# Side-chain substitutions in a minibinder against an FMN-dependent NADH:quinone oxidoreductase

A phenylalanine on a strand of the target, met by two of the binder's helices at once, was the most distinctive residue of this site. The target was a bacterial FMN-dependent NADH:quinone oxidoreductase, and the binder was a three-helix protein of 69 residues. All structures and binding effects described here were computed, and none was measured in a laboratory.

Target sequence: MARLLYIESSPRKARSKSIEVSNAFLDAYKAANPDDEIVILDLWNMTLPEFDGYTIDAKYQVLHGQGFDDDQAKAWEAVVACCDAFKSADKYVISLPMWNFGVPYKLKHYIDVIAQPGQTFSFDPESGYSGLVTGRPAVVIYARGGSYGGEGSGMDHQKPYVEQMLGFFGFTDIQSVVIEPTLAAPQDVASTVLAAVEKSRSIAAKF

Starting binder sequence: MKEEVREKLYNLLGALSAAILWGERNFSEEEIRSFVESFIENEEGLTEEDKEEIREDAEKALRWLKRQR

The two are predicted to dock like this:
């Protein structure tokens, strides 16, 4: 019995192509793995801890063992709780639209919260950084209005960023489903989505 | 030193290094050593050998940081 964490970062819900394809993935996954647990993390229907100057100060206070008040402890504990929830899964699915060539701010906020030393990555004075979330597969489902293959690939700050951060956390088994373009004639969009659904089902059957 | 103390130290050194490399704070070597001395002061049960080992690990991290530039 495995736990799959699905991180949903689009606010558009039923209108979202990334969510539509992800739902097809999850349905196929459930069919292949009926005893597995699926945990949905809807970034737009949760309160993420602020990672502001106050919380950053609390982080350093904890890290060097200096005393801090109860409010600082609570701020840092909220960050650690998010890290624990992320680390508790065996398999990961992340879906996102492209926002301004990058990722939705809620996903960036989530990444900033969970990218913490001793949680998702470690440090060794001799060799530097290494990821702690190892041996676990991930699928990332990307939607974008335009097409960012070929000559347009330099404009894509969505897929390279997400996969760089997952790599930093220790992921080496990352599969992607790219839904592009989603801004086109309805028949062309439908064909694009259908192809992504088929790829998602194929990945999910063996995930 | 105890493994849990080593883990705490490495988390501190990693956070400081990340701030310098990819963040908004440019800690000096003196500031990093000051964080390490505060860590030593706040951690209970350290032998003098433990303290020396902690300082040595901090100096290794500083050398690693220089190699990243």

That phenylalanine, Phe123, lay with Pro125 and Tyr129 in a strand-and-loop patch of the target facing binder helices 1 and 3. A second, helical patch presented Tyr60, Leu63 and His64 to binder helices 1 and 2. Each candidate carried substitutions in the binder and was compared with the template, the best design up to that point.

## 1. p.Tyr10Leu/p.Leu21Asn/p.Phe39Trp

In helix 1, Tyr10 rested against target Phe123, Asp124 and Pro125, and Leu21 grazed target Tyr129. In helix 2, Phe39 lay against target His64. It seemed from the predictions that this variant bound less strongly than the template.

Asn21 hydrogen-bonded to Tyr129, but Leu10 only brushed its former partners and Trp39 merely skimmed target Leu63. Loss of aromatic packing on both patches may have outweighed the new bond.

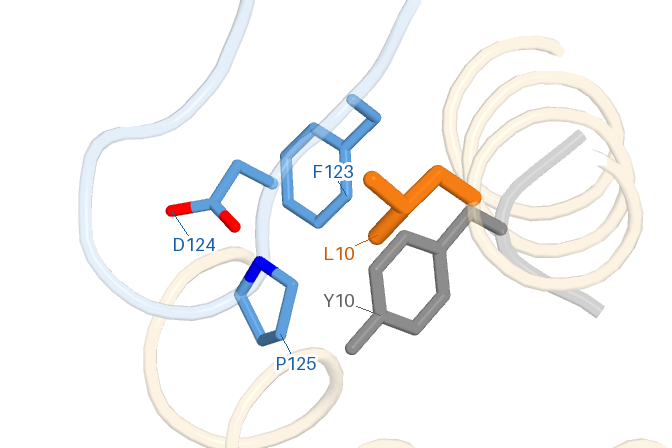
The p.Tyr10Leu substitution is shown beside target Phe123, Asp124 and Pro125, with the old side chain gray, the new one orange and target residues blue. The close-ups each come from a single predicted structure, whose polar contacts are dashed; only those that persist from model to model count as bonds in the text.

## 2. p.Leu13Phe/p.Ser17Pro/p.Phe39Trp

Binder Leu13 leaned on target Phe123, Ser17 lightly touched Phe123 and Tyr129, and Phe39 met target His64. Owing to these substitutions, the modelled complex weakened greatly.

All the new side chains made contact: Phe13 with Phe123 and Pro125, Pro17 with Phe123 and Tyr129, and Trp39 with His64. Binder Tyr10, however, lost its hold on target Phe123 and Asp124. Proline lacks the amide hydrogen needed for helical hydrogen bonding, so strain in helix 1 was a plausible, though unisolated, cause.

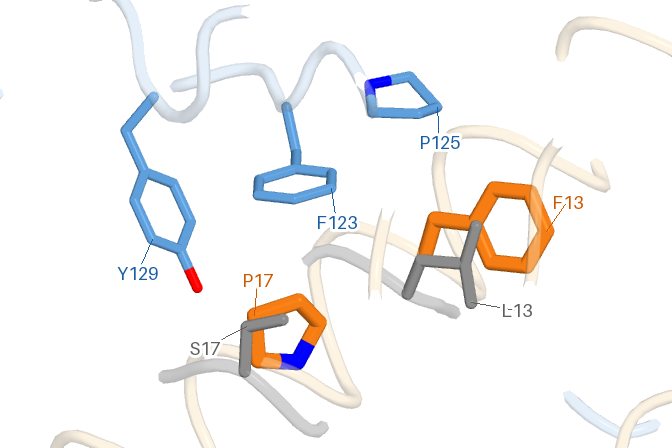
The p.Leu13Phe/p.Ser17Pro substitutions are shown with target Phe123, Pro125 and Tyr129.

## 3. p.Phe39Tyr

This candidate added a hydroxyl to the binder ring that lay against target His64. The substitution was a predicted loss for binding.

Tyr39 only grazed target Leu63 and His64, although binder Ser38 gained a hydrogen bond to target Gln66. The longer, more polar ring probably fitted less well beside the histidine.

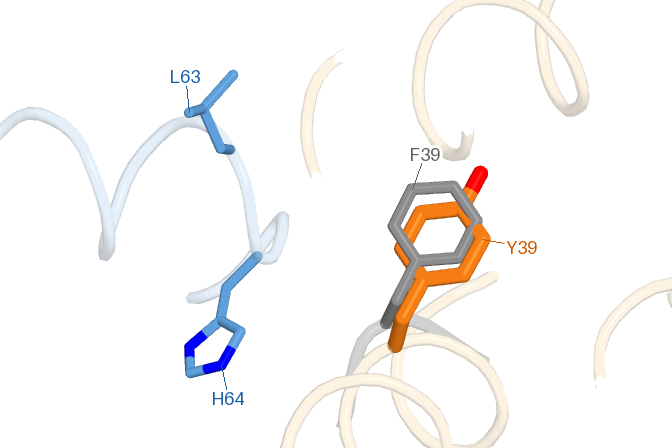
The p.Phe39Tyr substitution is shown with target Leu63 and His64.

## 4. p.Leu12Thr/p.Trp22Val/p.Phe39Tyr

Binder Leu12 covered target Leu63 and His64, Trp22 met target Tyr129 and Phe168, and Phe39 adjoined His64. When introduced together, these substitutions impaired predicted binding.

Thr12 retained only a faint contact with Leu63, and neither Val22 nor Tyr39 engaged the target consistently. The short, branched replacements probably could not reach as far as leucine and tryptophan, but p.Phe39Tyr had already been unfavorable alone.

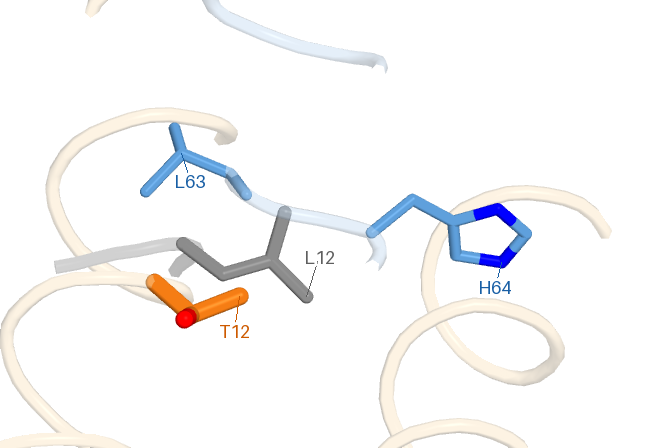
The p.Leu12Thr substitution is shown with target Leu63 and His64.

## 5. p.Ser17Glu/p.Phe27Ser/p.Phe39Trp

Binder Ser17 skimmed target Phe123 and Tyr129, Phe27 in the loop brushed target Tyr60, and Phe39 rested on target His64. The main finding was that this combination weakened the computed interaction.

Glu17 lay against Phe123 and Trp39 against His64, whereas Ser27 had no lasting contact. Binder Asn42 lost its hydrogen bond to the His64 backbone. Placing a carboxylate among aromatic rings may have been costly, though the changes could not be separated.

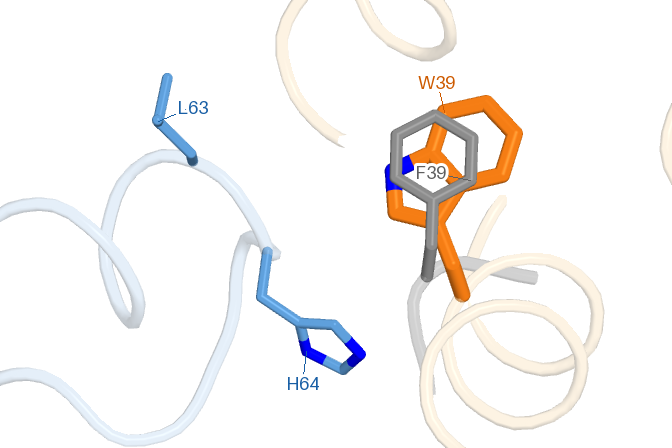
The p.Phe39Trp substitution is shown with target Leu63 and His64.

## 6. p.Lys8His/p.Ala15Trp/p.Trp64His

Binder Lys8 grazed target Leu63, and Ala15 sat just within reach of target Lys59, Tyr60, Leu63 and Pro117. Binder Trp64, in helix 3, spanned target Phe123, Ser127, Gly128 and Tyr129. The variant appeared in the modelling to bind far less strongly than the template.

It could not be placed reliably on the target, so no new contacts could be assigned. Crowding at position 15 and a smaller ring at position 64 were both possible explanations.

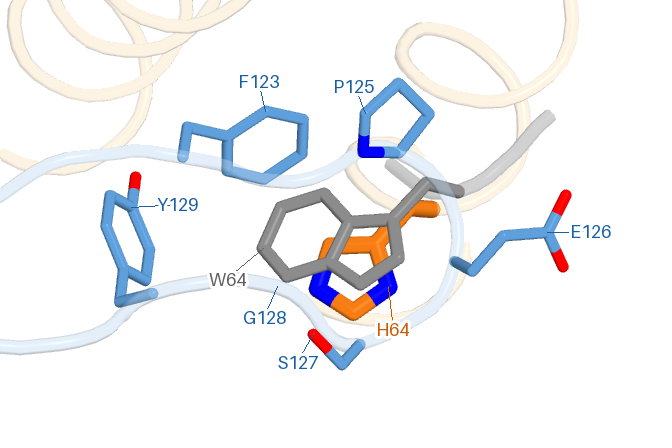
The p.Trp64His substitution is shown with target Phe123 and the stretch from Pro125 to Tyr129.

## 7. p.Trp64Arg

Here the binder tryptophan spanning target Phe123, Ser127, Gly128 and Tyr129 was replaced alone. With this substitution, the predicted complex weakened.

Arg64 kept the other partners and hydrogen-bonded to the backbone of target Glu126, but no longer lay against Tyr129. A flexible, charged chain was apparently a poor replacement for a broad indole on this aromatic patch.

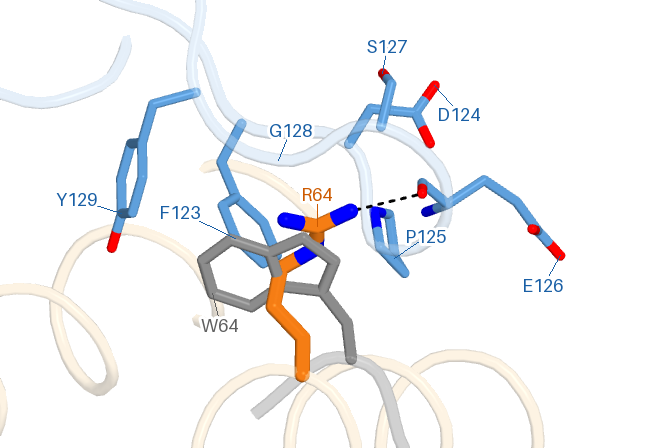
The p.Trp64Arg substitution is shown with target residues Phe123 to Tyr129.

## 8. p.Leu13Met

Binder Leu13, which leaned on target Phe123, became an unbranched residue of similar size. The change was a computed loss for binding.

Met13 still met Phe123, but binder Tyr10, Lys60 and Trp64 lost packing against target Asp124, Glu126 and Ser127, respectively. Leucine's compact shape may have helped to seat this target loop against its neighbors.

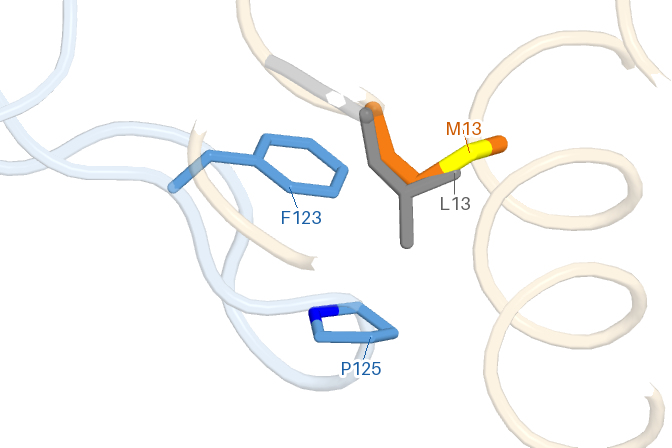
The p.Leu13Met substitution is shown with target Phe123 and Pro125.

## 9. p.Leu16Pro

Leu16, within binder helix 1, rested on target Tyr60. Introducing proline there severely impaired predicted binding.

No dependable bound arrangement emerged. The substitution probably both removed a hydrophobic contact and distorted the helix that served both target patches.

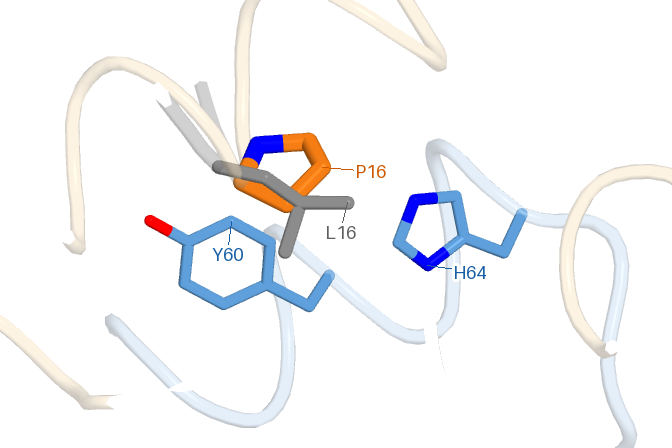
The p.Leu16Pro substitution is shown with target Tyr60 and His64.

## 10. p.Ser17Val

Binder Ser17 made only glancing contact with target Phe123 and Tyr129. The essential result was that valine strengthened the modelled interaction, and this candidate became the template.

Val17 packed against both rings, presumably because a small hydrocarbon side chain suited the space better than a hydroxyl. Salt bridges also appeared from binder Glu24 to target Lys59 and from binder Arg25 to target Asp57, suggesting better seating overall.

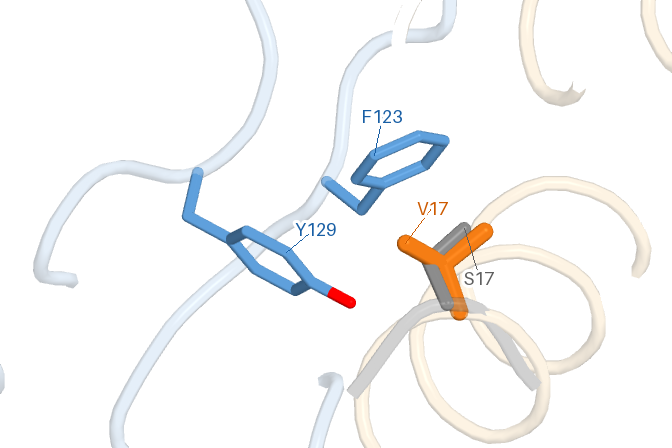
The p.Ser17Val substitution is shown with target Phe123 and Tyr129.

## 11. p.Gly14Ser/p.Lys60Arg/p.Arg67Glu

The backbone of binder Gly14 hydrogen-bonded to target Tyr129. Binder Lys60 lay along target Pro125 and Glu126 and formed a salt bridge with the latter, which Arg67 also brushed. This variant seemed, by prediction, to bind less strongly than the new template.

Ser14 kept the backbone bond and added contacts with target Pro117, Ser122 and Phe123, but Arg60 lost the salt bridge and Glu67 made no stable contact. Binder Leu12 and Leu16 also slipped from target His64 and Tyr60. Either poorer charge pairing or added bulk at position 14 could have been responsible.

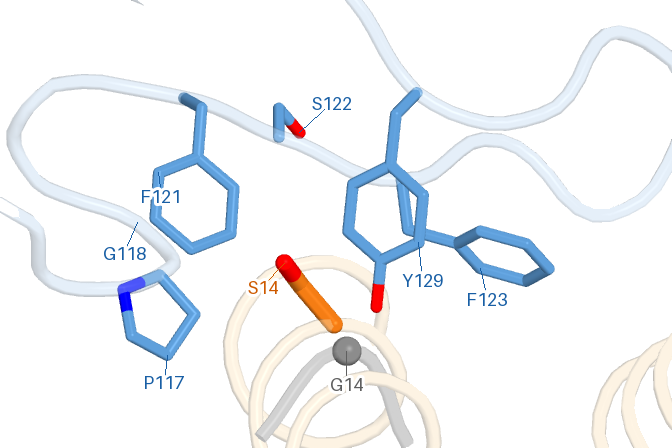
The p.Gly14Ser substitution is shown with target Pro117, Gly118, Phe121, Ser122, Phe123 and Tyr129.

## 12. p.Phe35Tyr

Phe35, in binder helix 2, lay against target Tyr60 and His64. After the substitution, the computed complex remained about as stable as before, and the template was retained.

Tyr35 kept both partners, and binder Ser38 gained a hydrogen bond to target His64. Unlike position 39, this position seemed to have room for a hydroxyl.

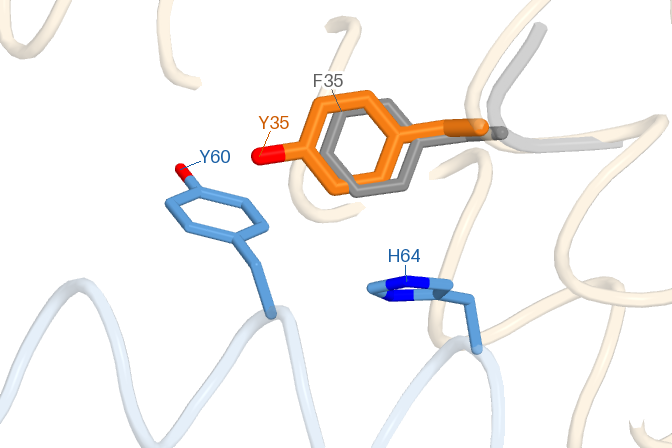
The p.Phe35Tyr substitution is shown with target Tyr60 and His64.

## 13. p.Ala15Trp

In the current template, binder Ala15 sat against target Tyr60 and hydrogen-bonded to it through the backbone. Tryptophan there was a predicted loss for binding.

Trp15 reached target Lys59, Tyr60 and Leu63, but the backbone bond disappeared, and binder Leu12, Leu16 and Glu24 lost packing against target His64, Tyr60 and Ile56, respectively. The indole probably wedged the helices apart, which may also have contributed in candidate 6.

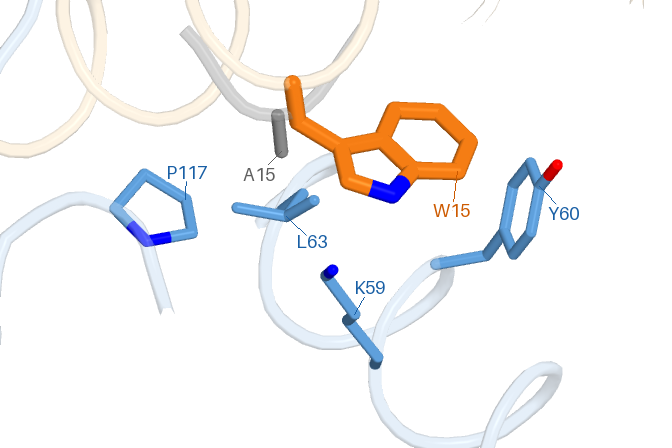
The p.Ala15Trp substitution is shown with target Lys59, Tyr60, Leu63 and Pro117.

## 14. p.Trp22Tyr/p.Asn42Tyr/p.Lys60His

Binder Trp22 met target Tyr129 and Phe168, Asn42 hydrogen-bonded to the backbone of target His64 and Gly65, and Lys60 paired with target Glu126. Introduced together, the substitutions sharply impaired modelled binding.

Tyr22 only skimmed the aromatic pair, Tyr42 lay against target Gln66 without the backbone bonds, and His60 replaced the salt bridge with a hydrogen bond. These losses may have accumulated, but their shares were unresolved.

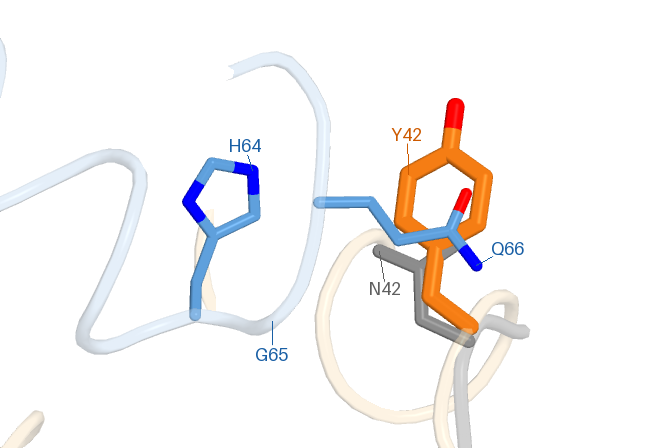
The p.Asn42Tyr substitution is shown with target His64, Gly65 and Gln66.

## 15. p.Ala19Ile

Ala19, in binder helix 1, lay at the edge of contact with target Tyr60. What stood out was that isoleucine greatly weakened the predicted interaction.

Ile19 pressed against Tyr60, while binder Ala15 lost its backbone bond to that residue and Leu16 lost its packing on it. Binder Glu24 also left target Ile56. The alanine's light contact had probably reflected a tight space with no room to fill.

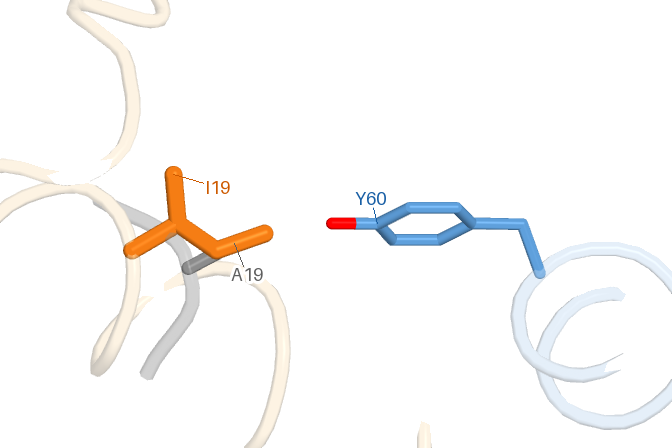
The p.Ala19Ile substitution is shown with target Tyr60.

## 16. p.Gly14Asn/p.Ala15Gln/p.Glu24Lys

The backbones of binder Gly14 and Ala15 hydrogen-bonded to target Tyr129 and Tyr60, respectively. Binder Glu24 touched target Ile56, hydrogen-bonded to Tyr60 and formed a salt bridge with Lys59. The variant appeared to bind far less strongly than the template in the computations.

Asn14 added hydrogen bonds to Tyr129 and the target Phe121 backbone, and Gln15 bonded to Lys59. However, Lys24 placed a positive charge near Lys59, and binder Leu12, Leu16 and Asn42 lost contacts with the helical patch. Repulsion and crowding plausibly outweighed the new bonds.

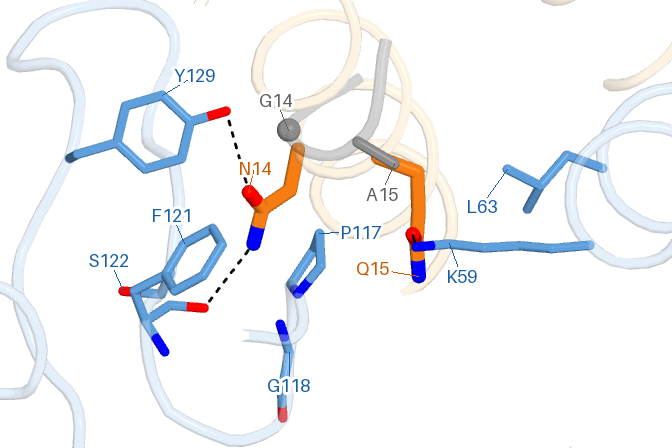
The p.Gly14Asn/p.Ala15Gln substitutions are shown with target Lys59, Leu63, Pro117, Gly118, Phe121, Ser122 and Tyr129.

## 17. p.Ile20Val/p.Phe35Tyr/p.Gln68Asn

Binder Phe35 lay against target Tyr60 and His64, whereas Ile20 and Gln68 had no persistent target contact. Owing to this combination, the predicted complex strengthened, and the candidate became the template.

Tyr35 kept both partners, and binder Ser38 again hydrogen-bonded to His64, while Val20 and Asn68 stayed clear of the target. Because p.Phe35Tyr alone had been about neutral, the other substitutions presumably contributed, but the contacts did not explain how.

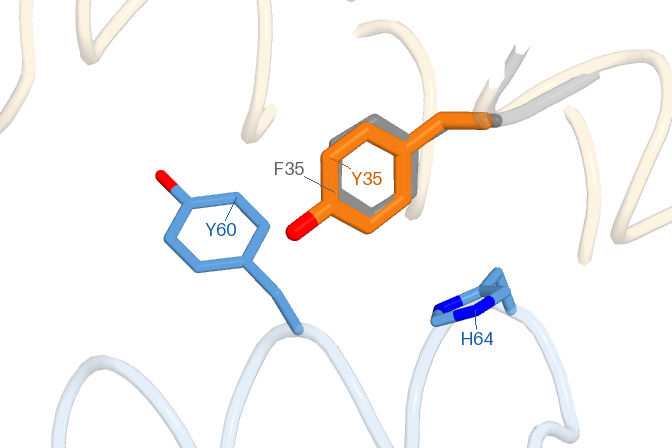
The p.Phe35Tyr substitution is shown with target Tyr60 and His64.

## What the predictions favored

Candidate 17 was the best design overall, carrying p.Ser17Val/p.Ile20Val/p.Phe35Tyr/p.Gln68Asn. Its interface was modelled with confidence, and its predicted binding was far better than that of the starting design.

Final binder sequence: MKEEVREKLYNLLGALVAAVLWGERNFSEEEIRSYVESFIENEEGLTEEDKEEIREDAEKALRWLKRNR

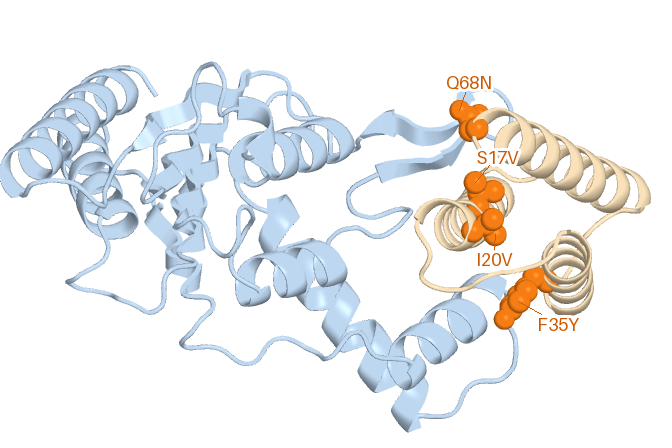
The final complex is shown with the target pale blue, the binder pale orange and side chains differing from the start as orange spheres.

Against target Phe123 and Tyr129, the predictions favored hydrophobic binder residues of particular shapes: leucine at position 13, valine at 17 and tryptophan at 64. Against target Tyr60 and His64, they favored leucine at 16, phenylalanine at 39 and either aromatic residue tested at 35, with small alanines at 15 and 19 apparently allowing close approach.

Binder Tyr10, Leu12, Gly14 and Trp22 also carried the interface, as did the backbone-binding Asn42 and the salt bridges from Glu24 to target Lys59 and from Lys60 to target Glu126. These residues were changed only in combinations, so the case for keeping each was less direct. The predictions argued against proline in helix 1, against bulk where that helix approached target Tyr60 and, more tentatively, against positive charge beside target Lys59. New contacts were seldom favorable when they displaced existing ones.